Side-chain replacements in a minibinder against UPF0303 protein E7Y32_06505

The binder covers a largely helical surface of UPF0303 protein E7Y32_06505. One target helix supplies most of it, running from small glycine and alanine residues past leucine, arginine and threonine to a cluster of acidic side chains. All complexes described here are computer models, so both the contacts and the outcomes are predicted rather than measured.

Target sequence: MSDAPAPSPDYDPDSADPQPPGALAALIGRILTEIDELQFESFSKDDALELGFLLVELGRQRSHPIAIDITKGEQVLFHAALEGATPDNERWIRAKQRTASRYEVPSLLVGLRARAAGRRIEDNAWFDQQEFAAHGGSFPIYLRGTGAVGTVTVSGLPQKADHELVVEALTEFLGGRGARGG

Starting binder sequence: MKNEITVEELIAAFEGYRDDFLKFRGLDSVSDEQIEHFVSQISAAFGEEDRAEEFLDIVRKYLQ

Predicted complex (target, then binder):
Amino acid sequence: MSDAPAPSPDYDPDSADPQPPGALAALIGRILTEIDELQFESFSKDDALELGFLLVELGRQRSHPIAIDITKGEQVLFHAALEGATPDNERWIRAKQRTASRYEVPSLLVGLRARAAGRRIEDNAWFDQQEFAAHGGSFPIYLRGTGAVGTVTVSGLPQKADHELVVEALTEFLGGRGARGG
Amino acid sequence: MKNEITVEELIAAFEGYRDDFLKFRGLDSVSDEQIEHFVSQISAAFGEEDRAEEFLDIVRKYLQ
Repeated sequence: MSDAPAPSPDYDPDSADPQPPGALAALIGRILTEIDELQFESFSKDDALELGFLLVELGRQRSHPIAIDITKGEQVLFHAALEGATPDNERWIRAKQRTASRYEVPSLLVGLRARAAGRRIEDNAWFDQQEFAAHGGSFPIYLRGTGAVGTVTVSGLPQKADHELVVEALTEFLGGRGARGG
Repeated sequence: MKNEITVEELIAAFEGYRDDFLKFRGLDSVSDEQIEHFVSQISAAFGEEDRAEEFLDIVRKYLQ
């Protein structure tokens, strides 16, 4: 049995209850790892279709009422709305996507950074909540050596679960490419 | 008022970063560059950039 101390509780960005800064910091640290590791060597339109279909499969298997978008630059490469998704999910997709594109980090991290500094991003007068959402669910498509070139976005679950589903799909996609290619 | 991160909270955040990184890579250690990257990002996130050298010393000592 391990004698190591228990890890900090997972941070819940949707909880109204006070949470320790250690839980927030641990989540930020995890996202930093996700950014560092979830890098593409190349990203084609066929990759977007495959990643999109992986997200659809995950969502259907779990009966998630989600909408999914994969965009590179200004071109939508994949978009789907699963059973139970609503028109509001489409507005959230665009808002999260704009945030991830503007800051070139996952949309969850934008909100977490503001909270770490003792602010809510919504309190910033320049942050237009009609156009941007600092909520989890949009993750940049990073090309190694280039940077952020697009986004993968999910809307329909609590924000941390939206983020984690995108990360799961990216992890499986990139891991499968290595395993299959090798 | 700012949220000031404690030593215990800094180490918990580093453990989260390290454990996920090692899982992705299948490695048993992180490099000095990764430690410096982590410290830079955490200190900026908490508005404590003036403590970055202190945080770096803490994380390096933790790994000894």

The 64-residue binder meets this surface mainly through its first two helices. Each trial is compared with the parent sequence, the best design up to that point.

Trial 1, Y17L, is predicted to impair binding severely. In the parent sequence, Y17 on the first helix lies against target G29, L32 and T33 and hydrogen-bonds to target D36. Leucine has neither the broad ring nor the hydroxyl, which may be why the variant cannot be placed reliably on the target.

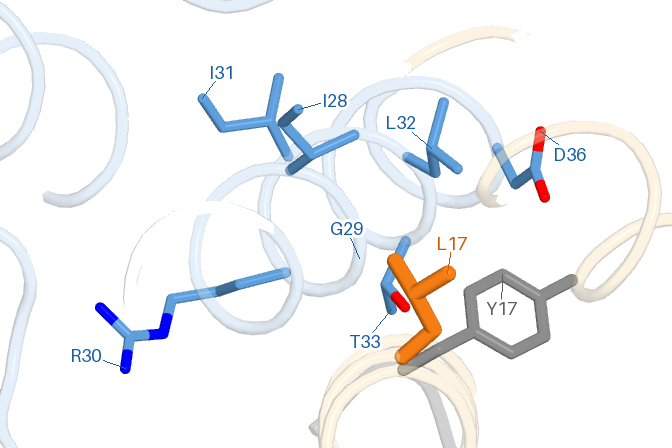
Y17L overlaid on the parent pose near target G29, L32, T33 and D36, with the old side chain gray, the new one orange and target residues blue. Only one of the repeated predictions is pictured each time, with dashes for its possible hydrogen bonds; only those that persist from model to model count as bonds in the text.

Trial 2, R25V, is far inferior by the score. Binder R25, on the first helix, forms a salt bridge with target E37. The variant has no dependable modeled arrangement, but a short, uncharged valine presumably forfeits that pairing.

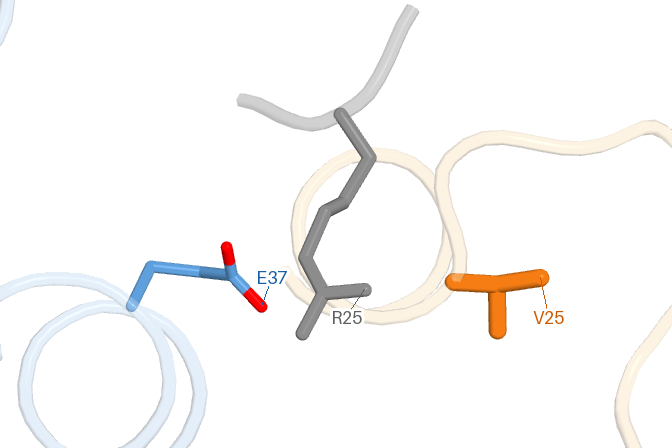
R25V overlaid on the parent pose beside target E37.

In trial 3, A13R makes the design much less likely to bind, by the model. Binder A13, also on the first helix, rests against target A25. The variant's position is uncertain, and a plausible cause is that arginine cannot fit where the helices approach so closely.

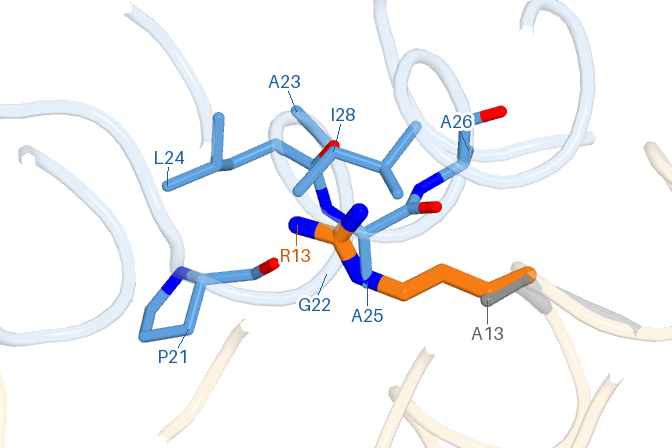
A13R overlaid on the parent pose near target G22, A25 and I28.

Trial 4, Y17K+A45N, is expected to hurt greatly and yields no trustworthy complex. Lysine removes the aromatic ring at binder position 17, while asparagine replaces a second-helix alanine that only grazes target I28, R113, A116 and A117. The ring's loss is a likely contributor, given trial 1, but the two effects cannot be separated.

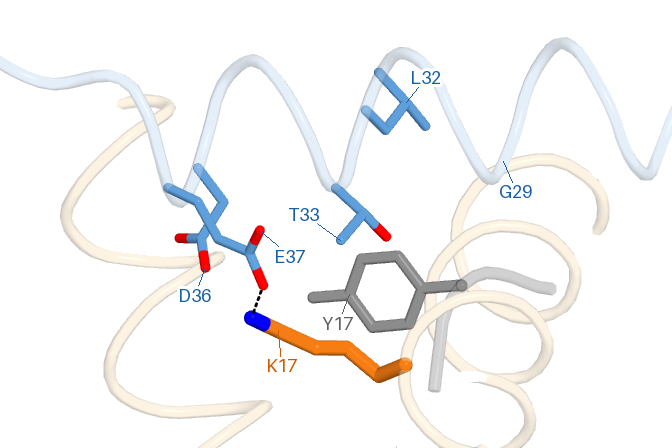
Y17K with target G29, L32, T33, D36 and E37.

Trial 5 combines N3L+Y17N and is far inferior by the score, with no settled placement. Leucine cannot make the side-chain hydrogen bond available to binder N3, a loop residue that bonds to the backbone of target R115. Asparagine at 17 is probably too short to span the tyrosine's contacts. Either replacement could contribute.

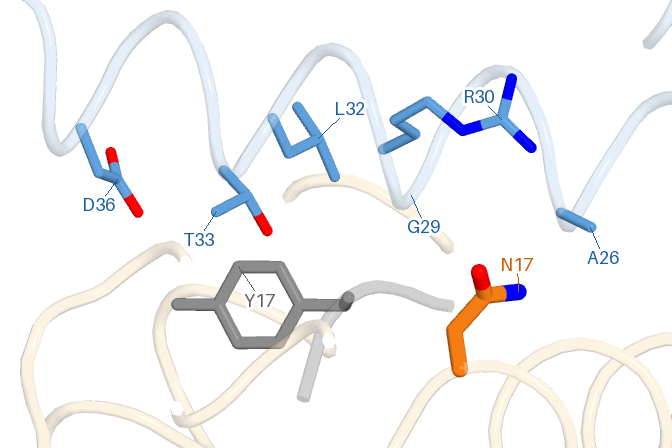
Y17N overlaid on the parent pose near target G29, L32, T33 and D36.

In trial 6, Y17R is predicted to impair binding, though less drastically than the earlier variants at this position. Arginine could in principle pair with target D36, and its flat end group might partly mimic a ring. The modeled complex is too uncertain to confirm either idea.

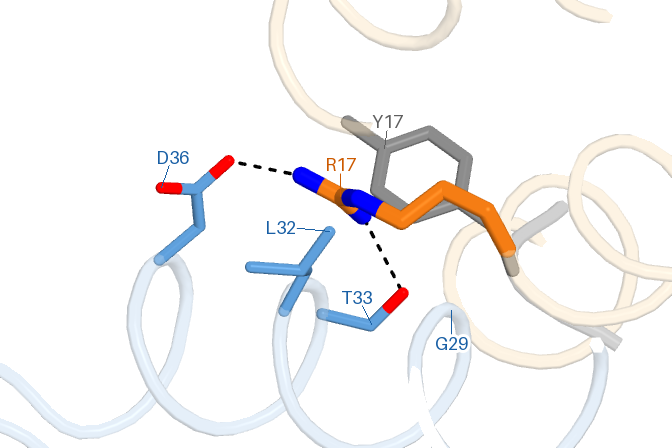
Y17R with target G29, L32, T33 and D36.

Trial 7, A13N, is expected to hurt badly. No reliable binding mode emerges, although asparagine is much smaller than arginine. Even a modest polar side chain appears to be a poor match for the methyl group of target A25.

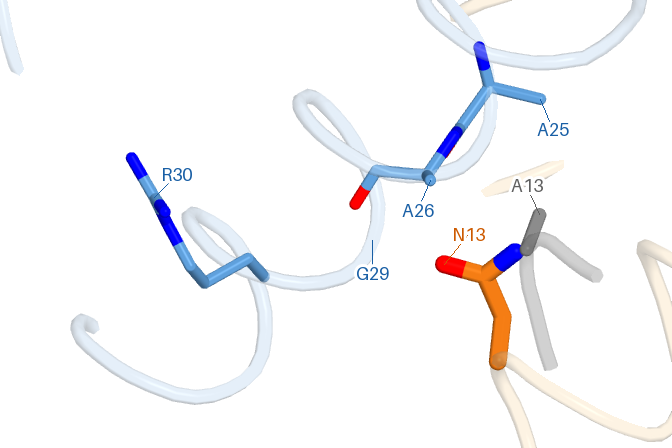
A13N with target A25, A26, G29 and R30.

Trial 8, A13M+F21N, is much less likely to bind, by the model, and its placement is unresolved. Methionine adds nonpolar bulk opposite target A25, and asparagine removes a first-helix ring that leans on target E37. Crowding would fit all three variants at position 13, although F21N may share responsibility here.

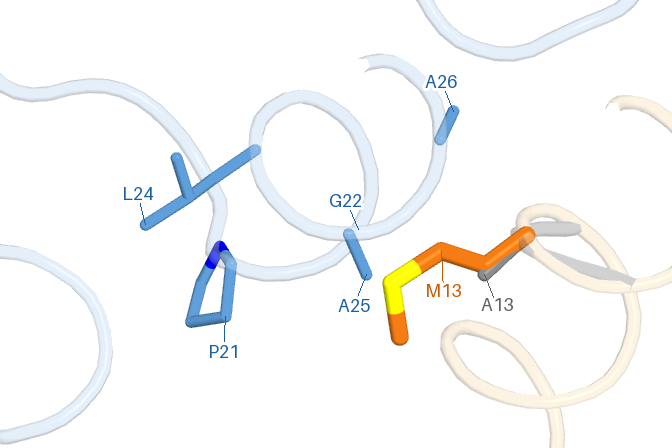
A13M overlaid on the parent pose near target G22, L24 and A25.

Trial 9, D20N, is predicted to improve binding greatly. Binder D20, on the first helix, forms a salt bridge with target R30 but also sits near the negative charge of target E34. Neutral N20 stays against R30 and T33 and hydrogen-bonds to the R30 backbone, while binder A45 gains contact with target R113. Relief from repulsion, together with the new bond, apparently outweighs the lost salt bridge. This variant becomes the parent sequence.

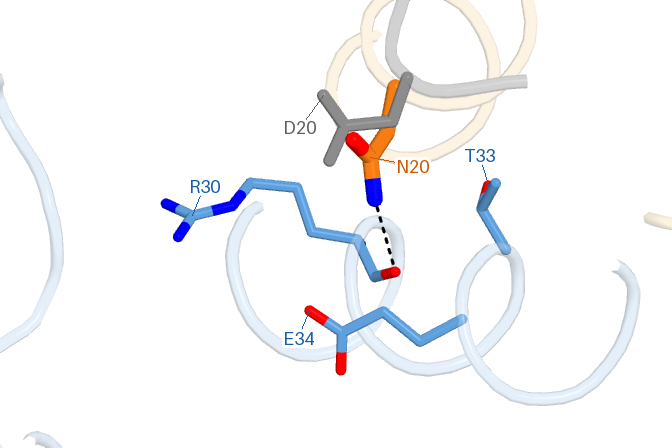
D20N with target R30, T33 and E34.

In trial 10, F24L+R25G is inferior by the score. Binder F24, on the first helix, covers target T33, E34, E37, L38 and T171, whereas leucine no longer reaches T33 or L38. Glycine at 25 gives up the salt bridge to target E37 and may loosen the helix. The share due to each is unknown.

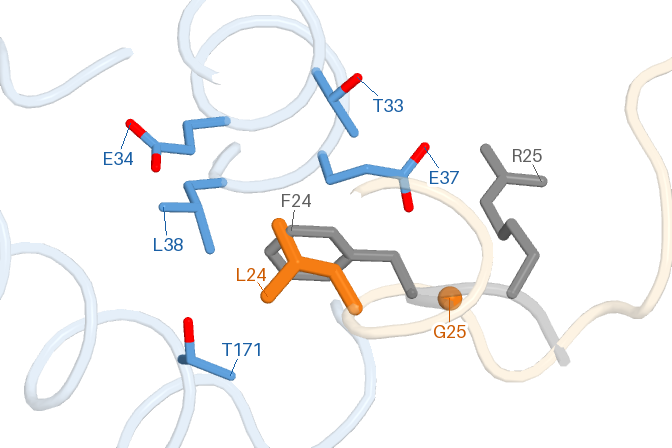
F24L+R25G with target T33, E34, E37, L38 and T171.

Trial 11, D57A, leaves predicted binding about the same. This position on the binder's third helix has no persistent contact with the target as either residue, consistent with the lack of effect. D57 is retained.

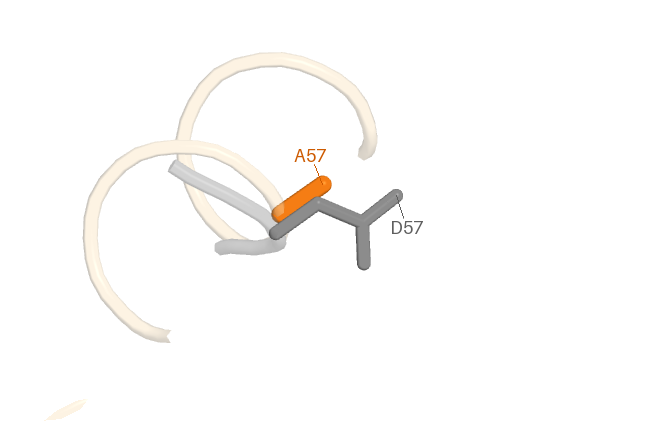
D57A, with no target residue near enough to be drawn.

Trial 12, F24Y, is comparable by the score. Tyrosine preserves most of the ring's contacts and adds a hydrogen bond to target T171, but loses contact with target E34. The bond may merely repay the cost of taking the hydroxyl out of water. The parent sequence keeps F24.

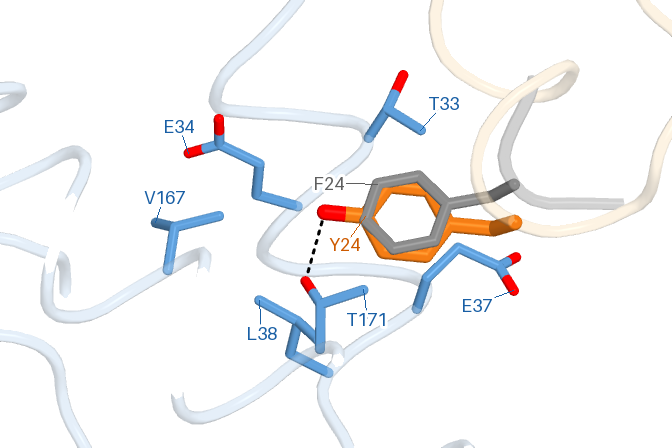
F24Y with target T33, E37, L38 and T171.

In trial 13, A12S is expected neither to help nor to hurt. Both small side chains sit on the binder's first helix against target G22, so the hydroxyl seems tolerated without adding anything. It is not carried forward.

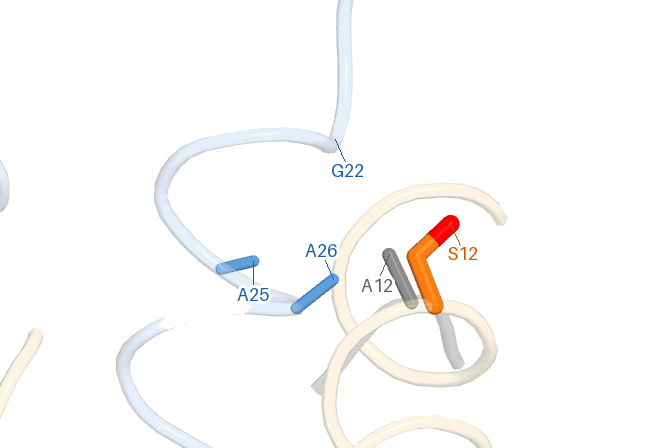
A12S with target G22, A25 and A26.

Trial 14, F38M+A44K, is superior by the score. Both positions are on the binder's second helix. F38 touches target L32, whereas M38 makes no lasting target contact, and neither does position 44 before or after. Elsewhere, binder Y17 settles against target D36, while binder Q41 and A45 lose their packing with target L32 and R113, respectively. These contacts do not explain the gain, and neither replacement can be credited alone. Both enter the parent sequence.

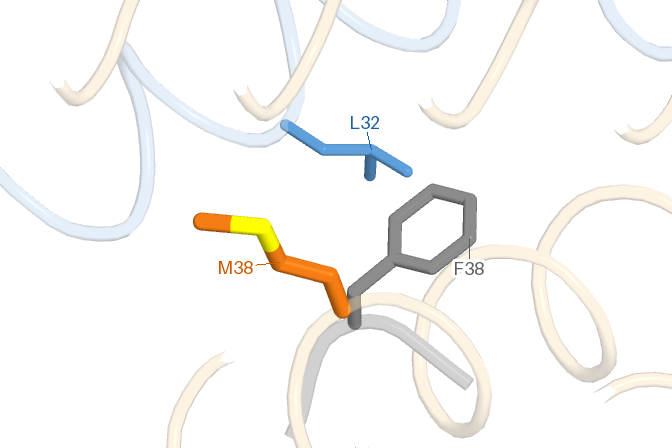
F38M beside target L32.

Trial 15, G16A, is about as likely to bind as the parent sequence, by the model. Binder G16, on the first helix, only skims the target. Alanine rests on target A26 and G29, but the hydrogen bond from binder N20 to the target R30 backbone disappears, perhaps offsetting that gain. G16 stays.

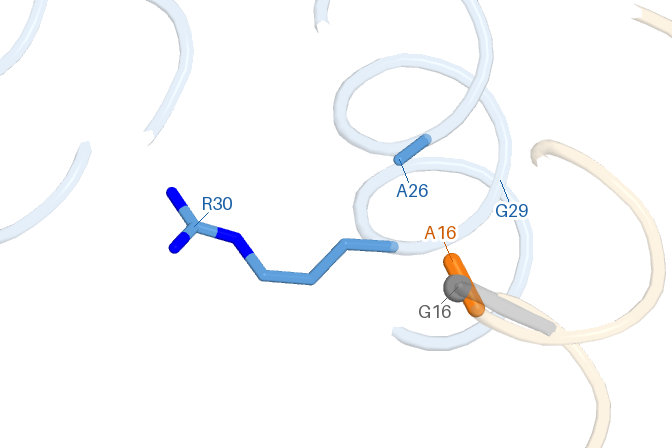
G16A with target A26, G29 and R30.

The best design overall carries D20N+F38M+A44K. It is far superior to the start by the score, and its interface is modeled with confidence.

Final binder sequence: MKNEITVEELIAAFEGYRDNFLKFRGLDSVSDEQIEHMVSQISKAFGEEDRAEEFLDIVRKYLQ

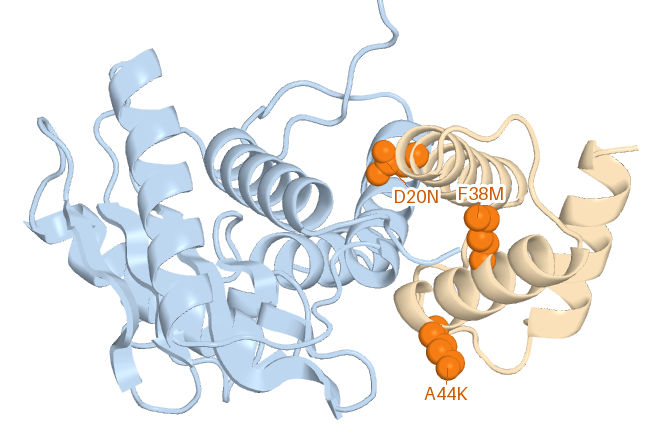
The final complex, with the target pale blue, the binder pale orange and the side chains of D20N+F38M+A44K as orange spheres.

The predictions favor an interface carried by the binder's first helix. They prefer a small alanine at 13 opposite target A25, and a tyrosine at 17 that covers target G29, L32 and T33 while hydrogen-bonding to D36. Toward the acidic end of the site, they favor neutral asparagine at 20, an aromatic ring at 24 (phenylalanine or tyrosine) and arginine at 25 paired with target E37. On the second helix, M38 and K44 are favored as a pair for unclear reasons, while the untested H37 and F46 meet target D36 and the A25, I28 and A116 patch, respectively.

The changes to avoid, by the model, are added bulk at 13, nonaromatic residues at 17, a negative charge at 20 near target E34, and loss of the arginine at 25. An extra hydrogen bond or contact does not by itself ensure better predicted binding.